Researcher: This site on bacterial peptide deformylase includes a strand where greasy side chains lie among charged ones. A binder has to satisfy its backbone hydrogen bonds while accommodating both kinds.

The target is: MKFEIRISMQRRELVIRNVMLKIIKYPDDFLRKKSEEVKDFKDPQIAKLVSDMLKTMEAEKGIGLAAPQVNSSLRICVVRVDNTAHILINPKIKSFSRKKEVFEEGCLSFPGKFFPVERPVKVKIKAKDLDGRKIKIKAEGLLARVLQHEIDHLDGVLIIDRIVK

The starting minibinder is: MSKKEKVLKAAREIMEDVLNLKDELKKQGMSKNQVPNVVVRMEDDDGDRYEAEADIVEDEPVRIKLRDSNGNEYEYTEDELQ

Co-folded model of the target and the binder:
Amino acid sequence: MKFEIRISMQRRELVIRNVMLKIIKYPDDFLRKKSEEVKDFKDPQIAKLVSDMLKTMEAEKGIGLAAPQVNSSLRICVVRVDNTAHILINPKIKSFSRKKEVFEEGCLSFPGKFFPVERPVKVKIKAKDLDGRKIKIKAEGLLARVLQHEIDHLDGVLIIDRIVK
Amino acid sequence: MSKKEKVLKAAREIMEDVLNLKDELKKQGMSKNQVPNVVVRMEDDDGDRYEAEADIVEDEPVRIKLRDSNGNEYEYTEDELQ
Repeated sequence: MKFEIRISMQRRELVIRNVMLKIIKYPDDFLRKKSEEVKDFKDPQIAKLVSDMLKTMEAEKGIGLAAPQVNSSLRICVVRVDNTAHILINPKIKSFSRKKEVFEEGCLSFPGKFFPVERPVKVKIKAKDLDGRKIKIKAEGLLARVLQHEIDHLDGVLIIDRIVK
Repeated sequence: MSKKEKVLKAAREIMEDVLNLKDELKKQGMSKNQVPNVVVRMEDDDGDRYEAEADIVEDEPVRIKLRDSNGNEYEYTEDELQ
């Protein structure tokens, strides 16, 4: 159902600007489920979900969002770093650097909270794009950290599981 | 009426509009998974203009962010406006 409604009164105007997906917050058990791989890339619901996830991430001023956070069991995440959007379907981390760093991480599922999390500084990832084409990402710095964060979500792993003692 | 009292009056009128919209969306079958973002623009009897924004979340009270014509920002919850 489309919820684009515009109401105009003599001295007032009310408009629905957009409709976003609800973000699931910790401690909802859905965040702990392991995501299922996408098999049918022709399913138009995949592209719709990705589009809705990108809009939701932007509206919440986030730099990453995983499908479990929006009540989907599909193995999909989106990331935006340095104005570059990455859409990853069925992502798999192939290698991690030995060098690690600690950084204060936030999460849209933990509003207003930040935790110190240690992660490898570089990562190599294989995934599929929306067309089902193979993509490879060699990431470092912020991009590496965000990608690892979002892929953790797909495995039911949350930042509270990785807090540095 | 003071500026603060005029802003509060505008906020109450805007909140009523948003709450009416929320009820209408619920009647039309809005999914619990959806969060409409609403913008309200208003001009009061004195010609002062206001713009407000709210996210409608099912089963949560409405919170509006309101900006007056001078760029001052205010935030009100359902309970604060009665």

Modeller: All structures and binding outcomes here are computed, not measured. The binder's first strand pairs with target residues R11 to M20, with its first helix alongside.

Researcher: Binder E43, in that strand, pairs backbones with target R11. Tell me if E43→L compromises binding.

Modeller: No, predicted binding is intact, and the starting design remains the current lead. Leucine keeps the backbone bond, which suggests the charge is dispensable.

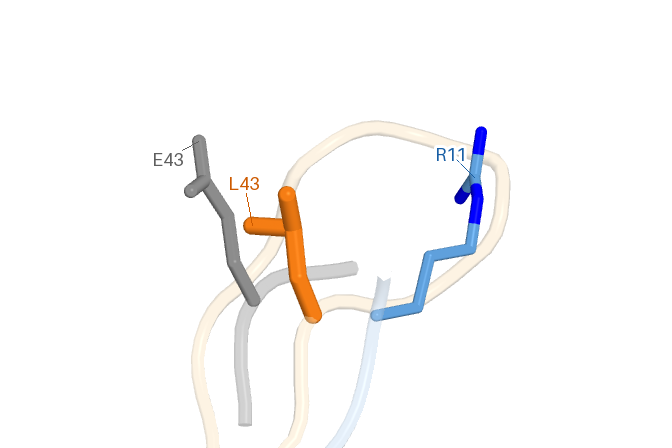
E43→L beside target R11, with the old side chain gray, the new one orange and target residues blue. Only one of the repeated predictions is pictured each time, with dashes for its possible hydrogen bonds; the text counts only contacts that most of the models share.

Researcher: Its neighbour M42 rests against target R12. What affinity change is expected for M42→L?

Modeller: None to speak of. Leucine makes the same contact, apparently an equivalent nonpolar partner for the arginine's stem.

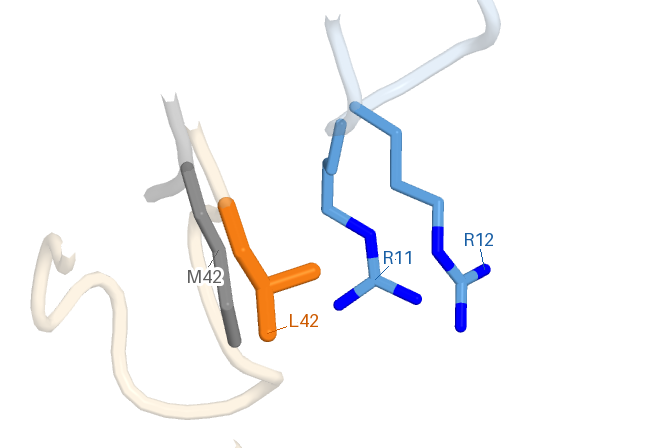
M42→L with target R11 and R12.

Researcher: E53, in the binder's second strand, forms a salt bridge with target R17. Is E53→D an improvement?

Modeller: No, it is predicted to be on par. The shorter aspartate hardly reaches R17, so this bridge seems to contribute little.

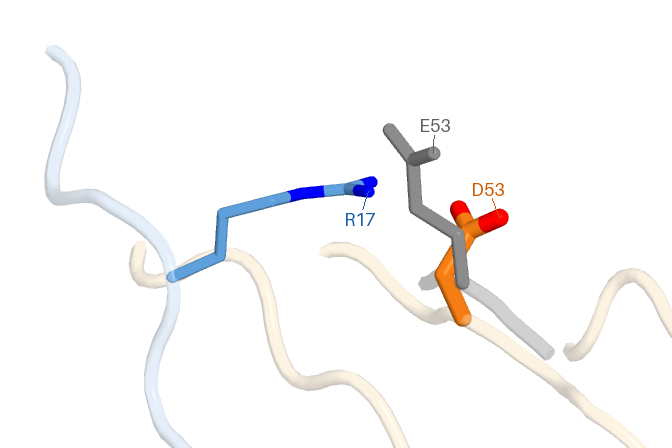
E53→D with target R17.

Researcher: N37, in the binder's first strand, pairs backbones with target R17 and N18 and makes another hydrogen bond to R17. Does N37→Y weaken the binder?

Modeller: Yes, it is predicted to be weaker. Tyrosine keeps the pairing and lies against both residues, but R17 loses its bridge to binder E53 and sits near positive binder R41. The ring may push R17 into poorer surroundings.

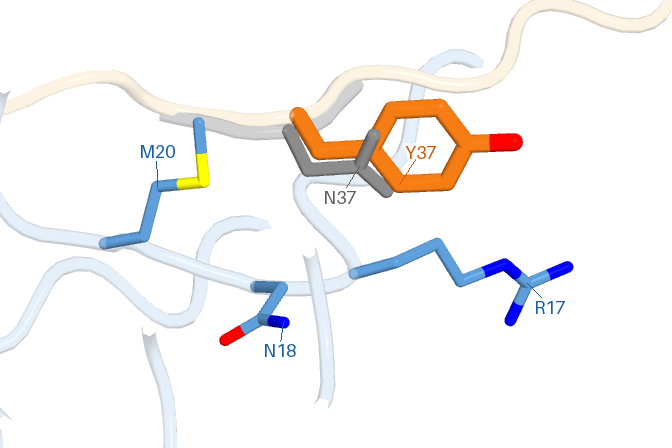
N37→Y with target R17, N18 and M20.

Researcher: Q28, in the binder's first helix, grazes target I5. Does Q28→L make the association less stable?

Modeller: No, modelled stability is about the same. Leucine finds no lasting target contact, so its greasiness probably goes unused.

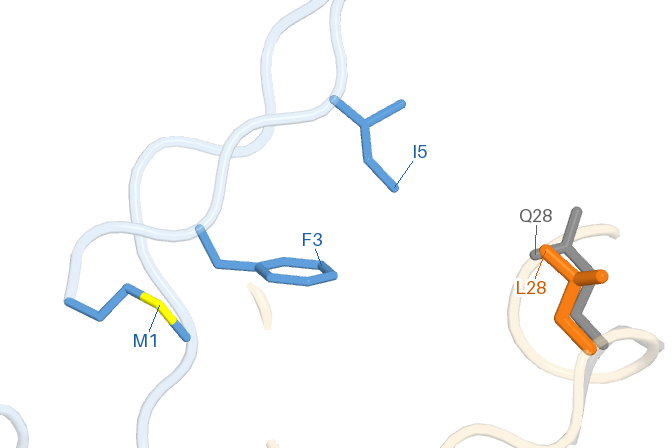
Q28→L with target M1, F3 and I5.

Researcher: Evaluate N37→S, again replacing the asparagine bonded to target R17 and N18.

Modeller: This variant probably matches the current lead in predicted binding. Serine preserves the hydrogen bonds and touches N18, so a small polar substitute appears adequate.

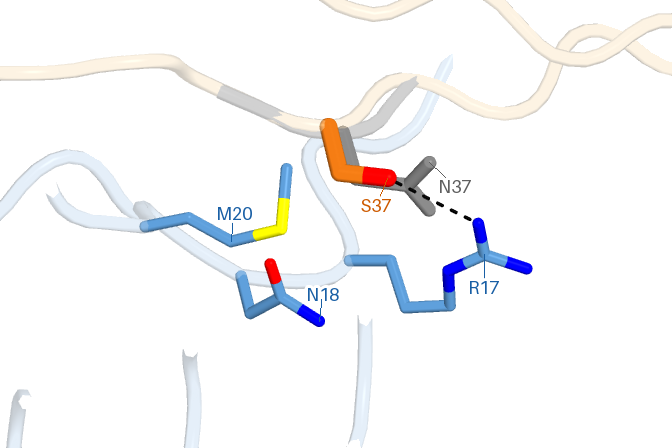
N37→S with target R17, N18 and M20.

Researcher: Tell me if N37→W, at that same contact with target R17 and N18, compromises binding.

Modeller: Yes, severely in the prediction. No reliable bound arrangement emerges, so it is only an inference that the large, rigid ring fits badly.

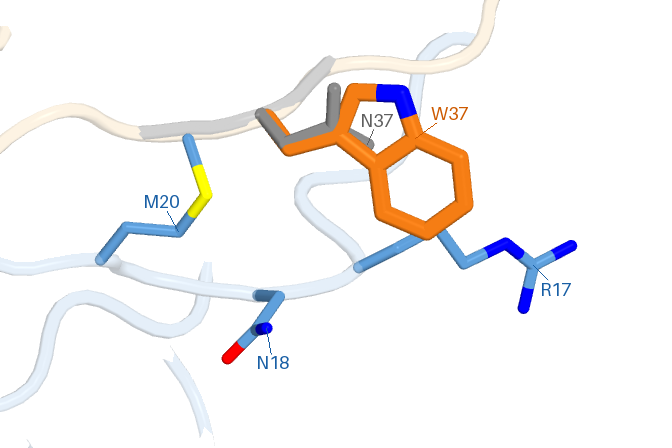
N37→W with target R17, N18 and M20.

Researcher: L21, in the binder's first helix, sits against target L14 and I16. How should L21→A change affinity?

Modeller: An increase is expected, making this the current lead. Alanine retains the L14 contact. Binder E24 now meets target I5, binder Q28 bonds to the backbone of target E4, and binder P36 meets target V19. The smaller side chain may let the target's N-terminal segment settle against the helix.

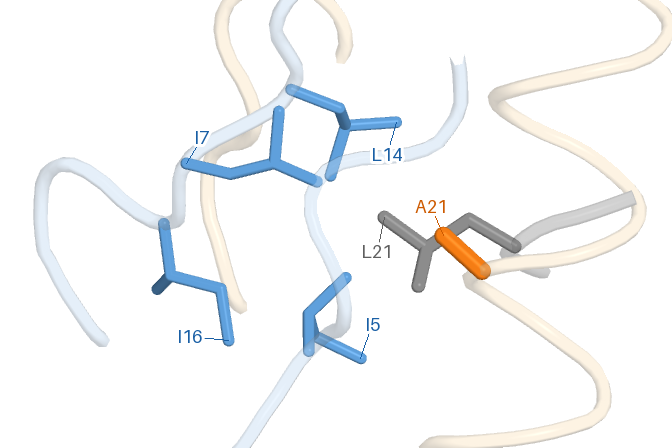
L21→A with target I5, I7, L14 and I16.

Researcher: In this lead, L25 on the same helix contacts target F3. Is L25→A an improvement?

Modeller: No, it is a predicted step backward. Alanine only brushes target F3 and I5, and binder P36 loses target V19. Leucine's reach seems necessary to fill this nonpolar patch.

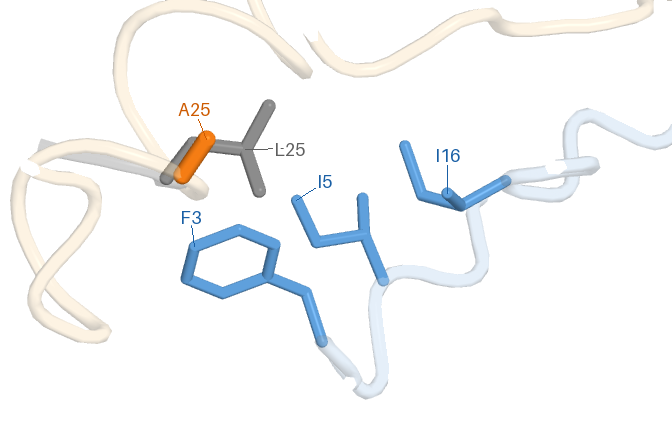
L25→A with target F3, I5 and I16.

Researcher: Binder N37 still bonds to target R17 and N18. Does N37→L give a weaker binder?

Modeller: Yes, much weaker by prediction. The backbone pairing survives and leucine contacts both residues, but R17 again trades binder E53 for proximity to binder R41. Since losing that bridge was tolerated earlier, the repulsion or a greasy group in polar surroundings may matter more.

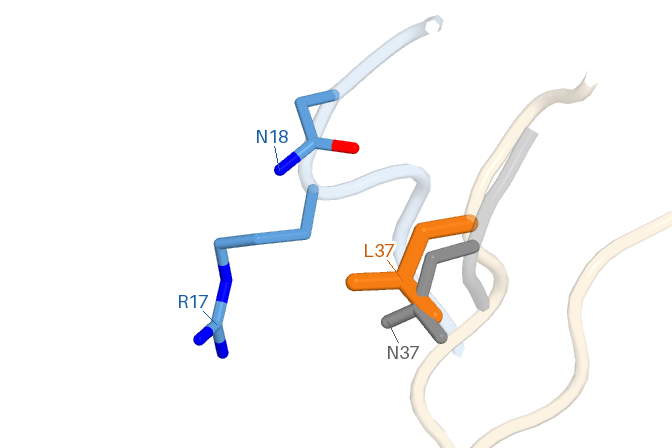
N37→L with target R17 and N18.

Researcher: The binder's E60, in a loop, skims target K22. Does E60→W destabilize the association?

Modeller: Yes, the modelled association is less stable. Tryptophan holds no steady target contact. Lost attraction to the lysine is possible, but the contacts don't explain the result.

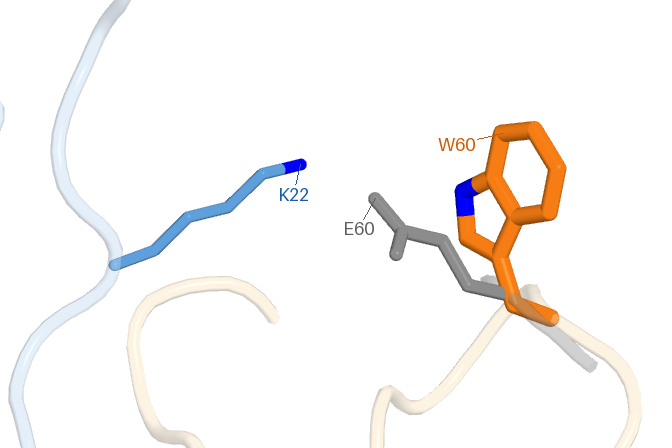
Binder E60→W with target K22.

Researcher: Evaluate N37→R, which puts a positive charge at the position paired with target R17 and N18.

Modeller: It probably outperforms the current lead in predicted binding, and is carried forward with L21→A. Arginine keeps the pairing, lies against target M20 and A59, bonds to the A59 backbone and forms a salt bridge with target E60. Binder A21 gains target I5, while binder P36 loses target V19. A flexible chain with a charged tip seems to profit from reaching the target's helix.

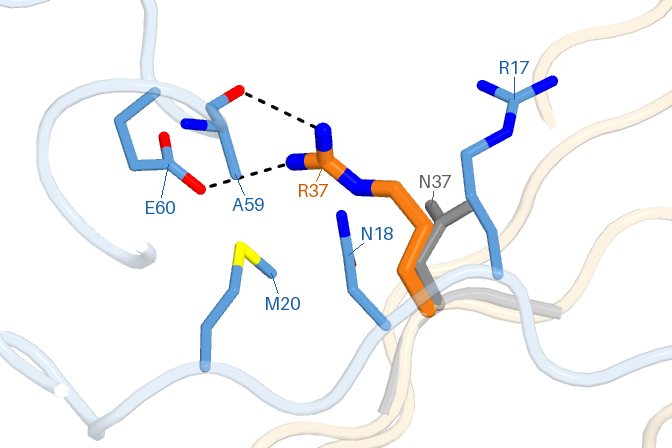
N37→R with target R17, N18, M20, A59 and E60.

Researcher: Binder loop residue M30 leans on target F3. Tell me if M30→T compromises binding.

Modeller: Yes, predicted binding suffers. Threonine has no steady contact, and binder A21, L25 and Q28 lose target I5, F3 and E4 respectively, although binder D17 gains packing against target R12. Methionine may hold that N-terminal segment in place.

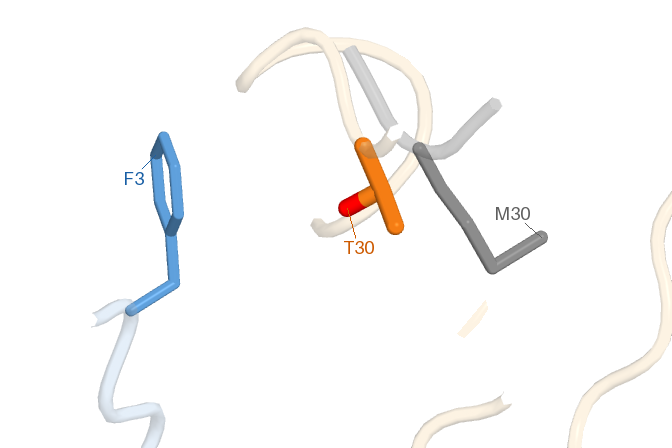
M30→T with target F3.

Researcher: Binder D45, in a loop, has no lasting target contact in the current lead. What is expected of affinity with D45→A?

Modeller: No real change is predicted. Alanine makes no steady contact either, which probably explains it, and a new contact between binder P36 and target I16 brings no evident gain.

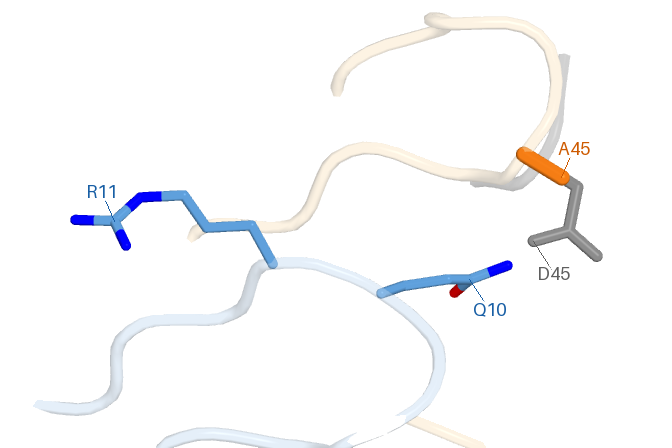
D45→A with target Q10 and R11.

Researcher: Binder R37 pairs with the target strand and reaches target M20, A59 and E60. Does R37→Y improve on the current lead?

Modeller: No, it is a large predicted step backward, with no trustworthy bound structure. Tyrosine cannot replace the salt bridge, and it was already unfavorable here compared with asparagine.

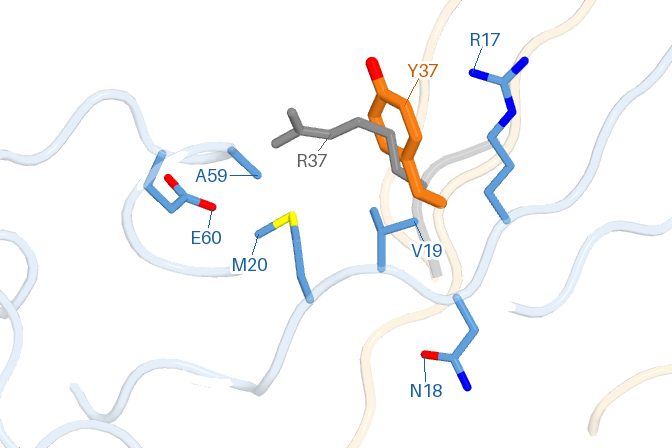
R37→Y with target R17, N18, V19, M20, A59 and E60.

Researcher: Binder strand residue V39 pairs backbones with target V15 and touches target R17. Does V39→I weaken binding?

Modeller: Yes, the prediction is far weaker. Both contacts persist, and only binder A21's contact with target I5 disappears. The extra carbon may crowd the interface, but the contacts don't explain so large a loss.

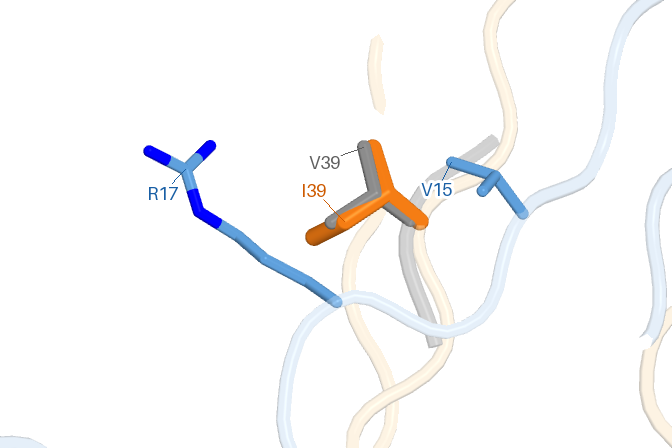
V39→I with target V15 and R17.

Researcher: Next door, binder V38 rests on target L14. Does V38→E make the association less stable?

Modeller: Yes, far less stable as modelled, and no dependable placement emerges. The likely cost is burying a charge against nonpolar side chains.

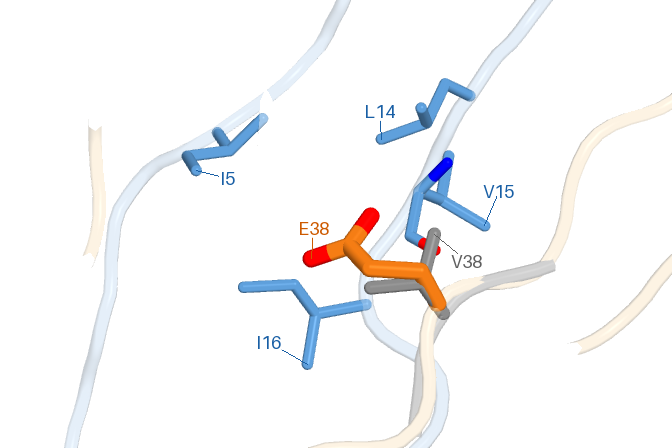
V38→E, laid onto the earlier design's pose, with target I5, L14, V15 and I16.

Researcher: P36, in the same binder strand, only grazes target I16, N18 and V19. Evaluate P36→V.

Modeller: It probably outperforms the current lead by a wide margin in predicted binding, so the mutation is kept. Valine nestles against target F3, I16 and V19. Binder D17, R37 and V38 gain packing against target R12, N18 and I16 respectively, while binder Q34 loses V19. Valine suits strands better than proline and likely fills this nonpolar cluster more completely.

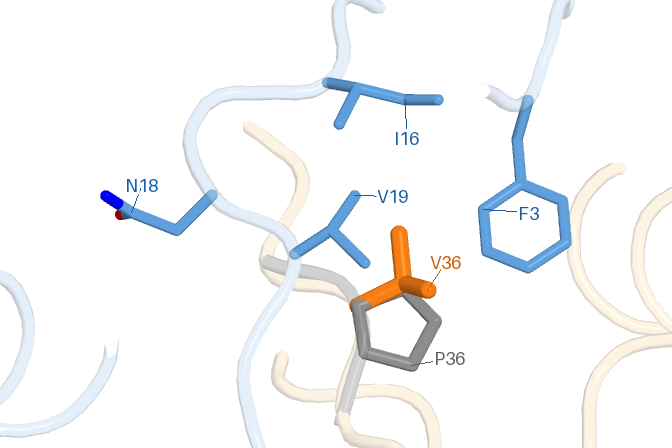
P36→V with target F3, I16, N18 and V19.

Researcher: Which design is best overall?

Modeller: L21→A/P36→V/N37→R, which has a confidently modelled interface and is predicted to bind far better than the start.

Its sequence is: MSKKEKVLKAAREIMEDVLNAKDELKKQGMSKNQVVRVVVRMEDDDGDRYEAEADIVEDEPVRIKLRDSNGNEYEYTEDELQ

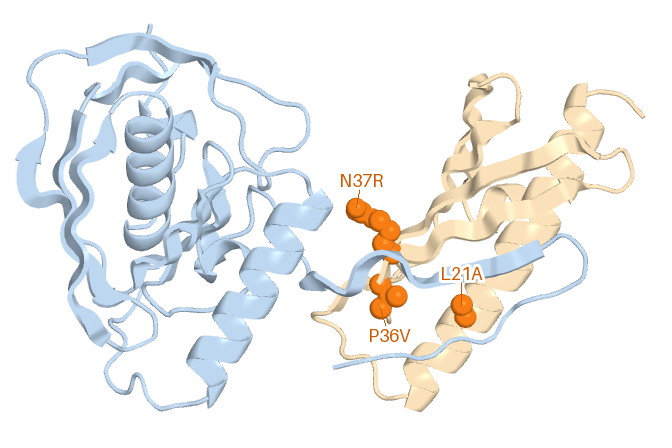
The final complex, with the target pale blue, the binder pale orange and the side chains of L21→A/P36→V/N37→R as orange spheres.

Researcher: What does this target want from a binder?

Modeller: The predictions favor a strand paired through binder positions 35, 37, 39, 41 and 43, with valines at 36 and 38 covering target F3, L14, I16 and V19. Beside it they favor a small residue at binder position 21, but longer nonpolar ones at 25 and 30 against target F3. At binder position 37, arginine reaching target A59 and E60 does best, and asparagine or serine is adequate.

On the binder, they disfavor aromatics or leucine at 37, glutamate at 38, isoleucine in place of V39 and tryptophan in place of E60. The mutations at binder positions 28, 42, 43, 45 and 53 make little predicted difference, which suggests more freedom there.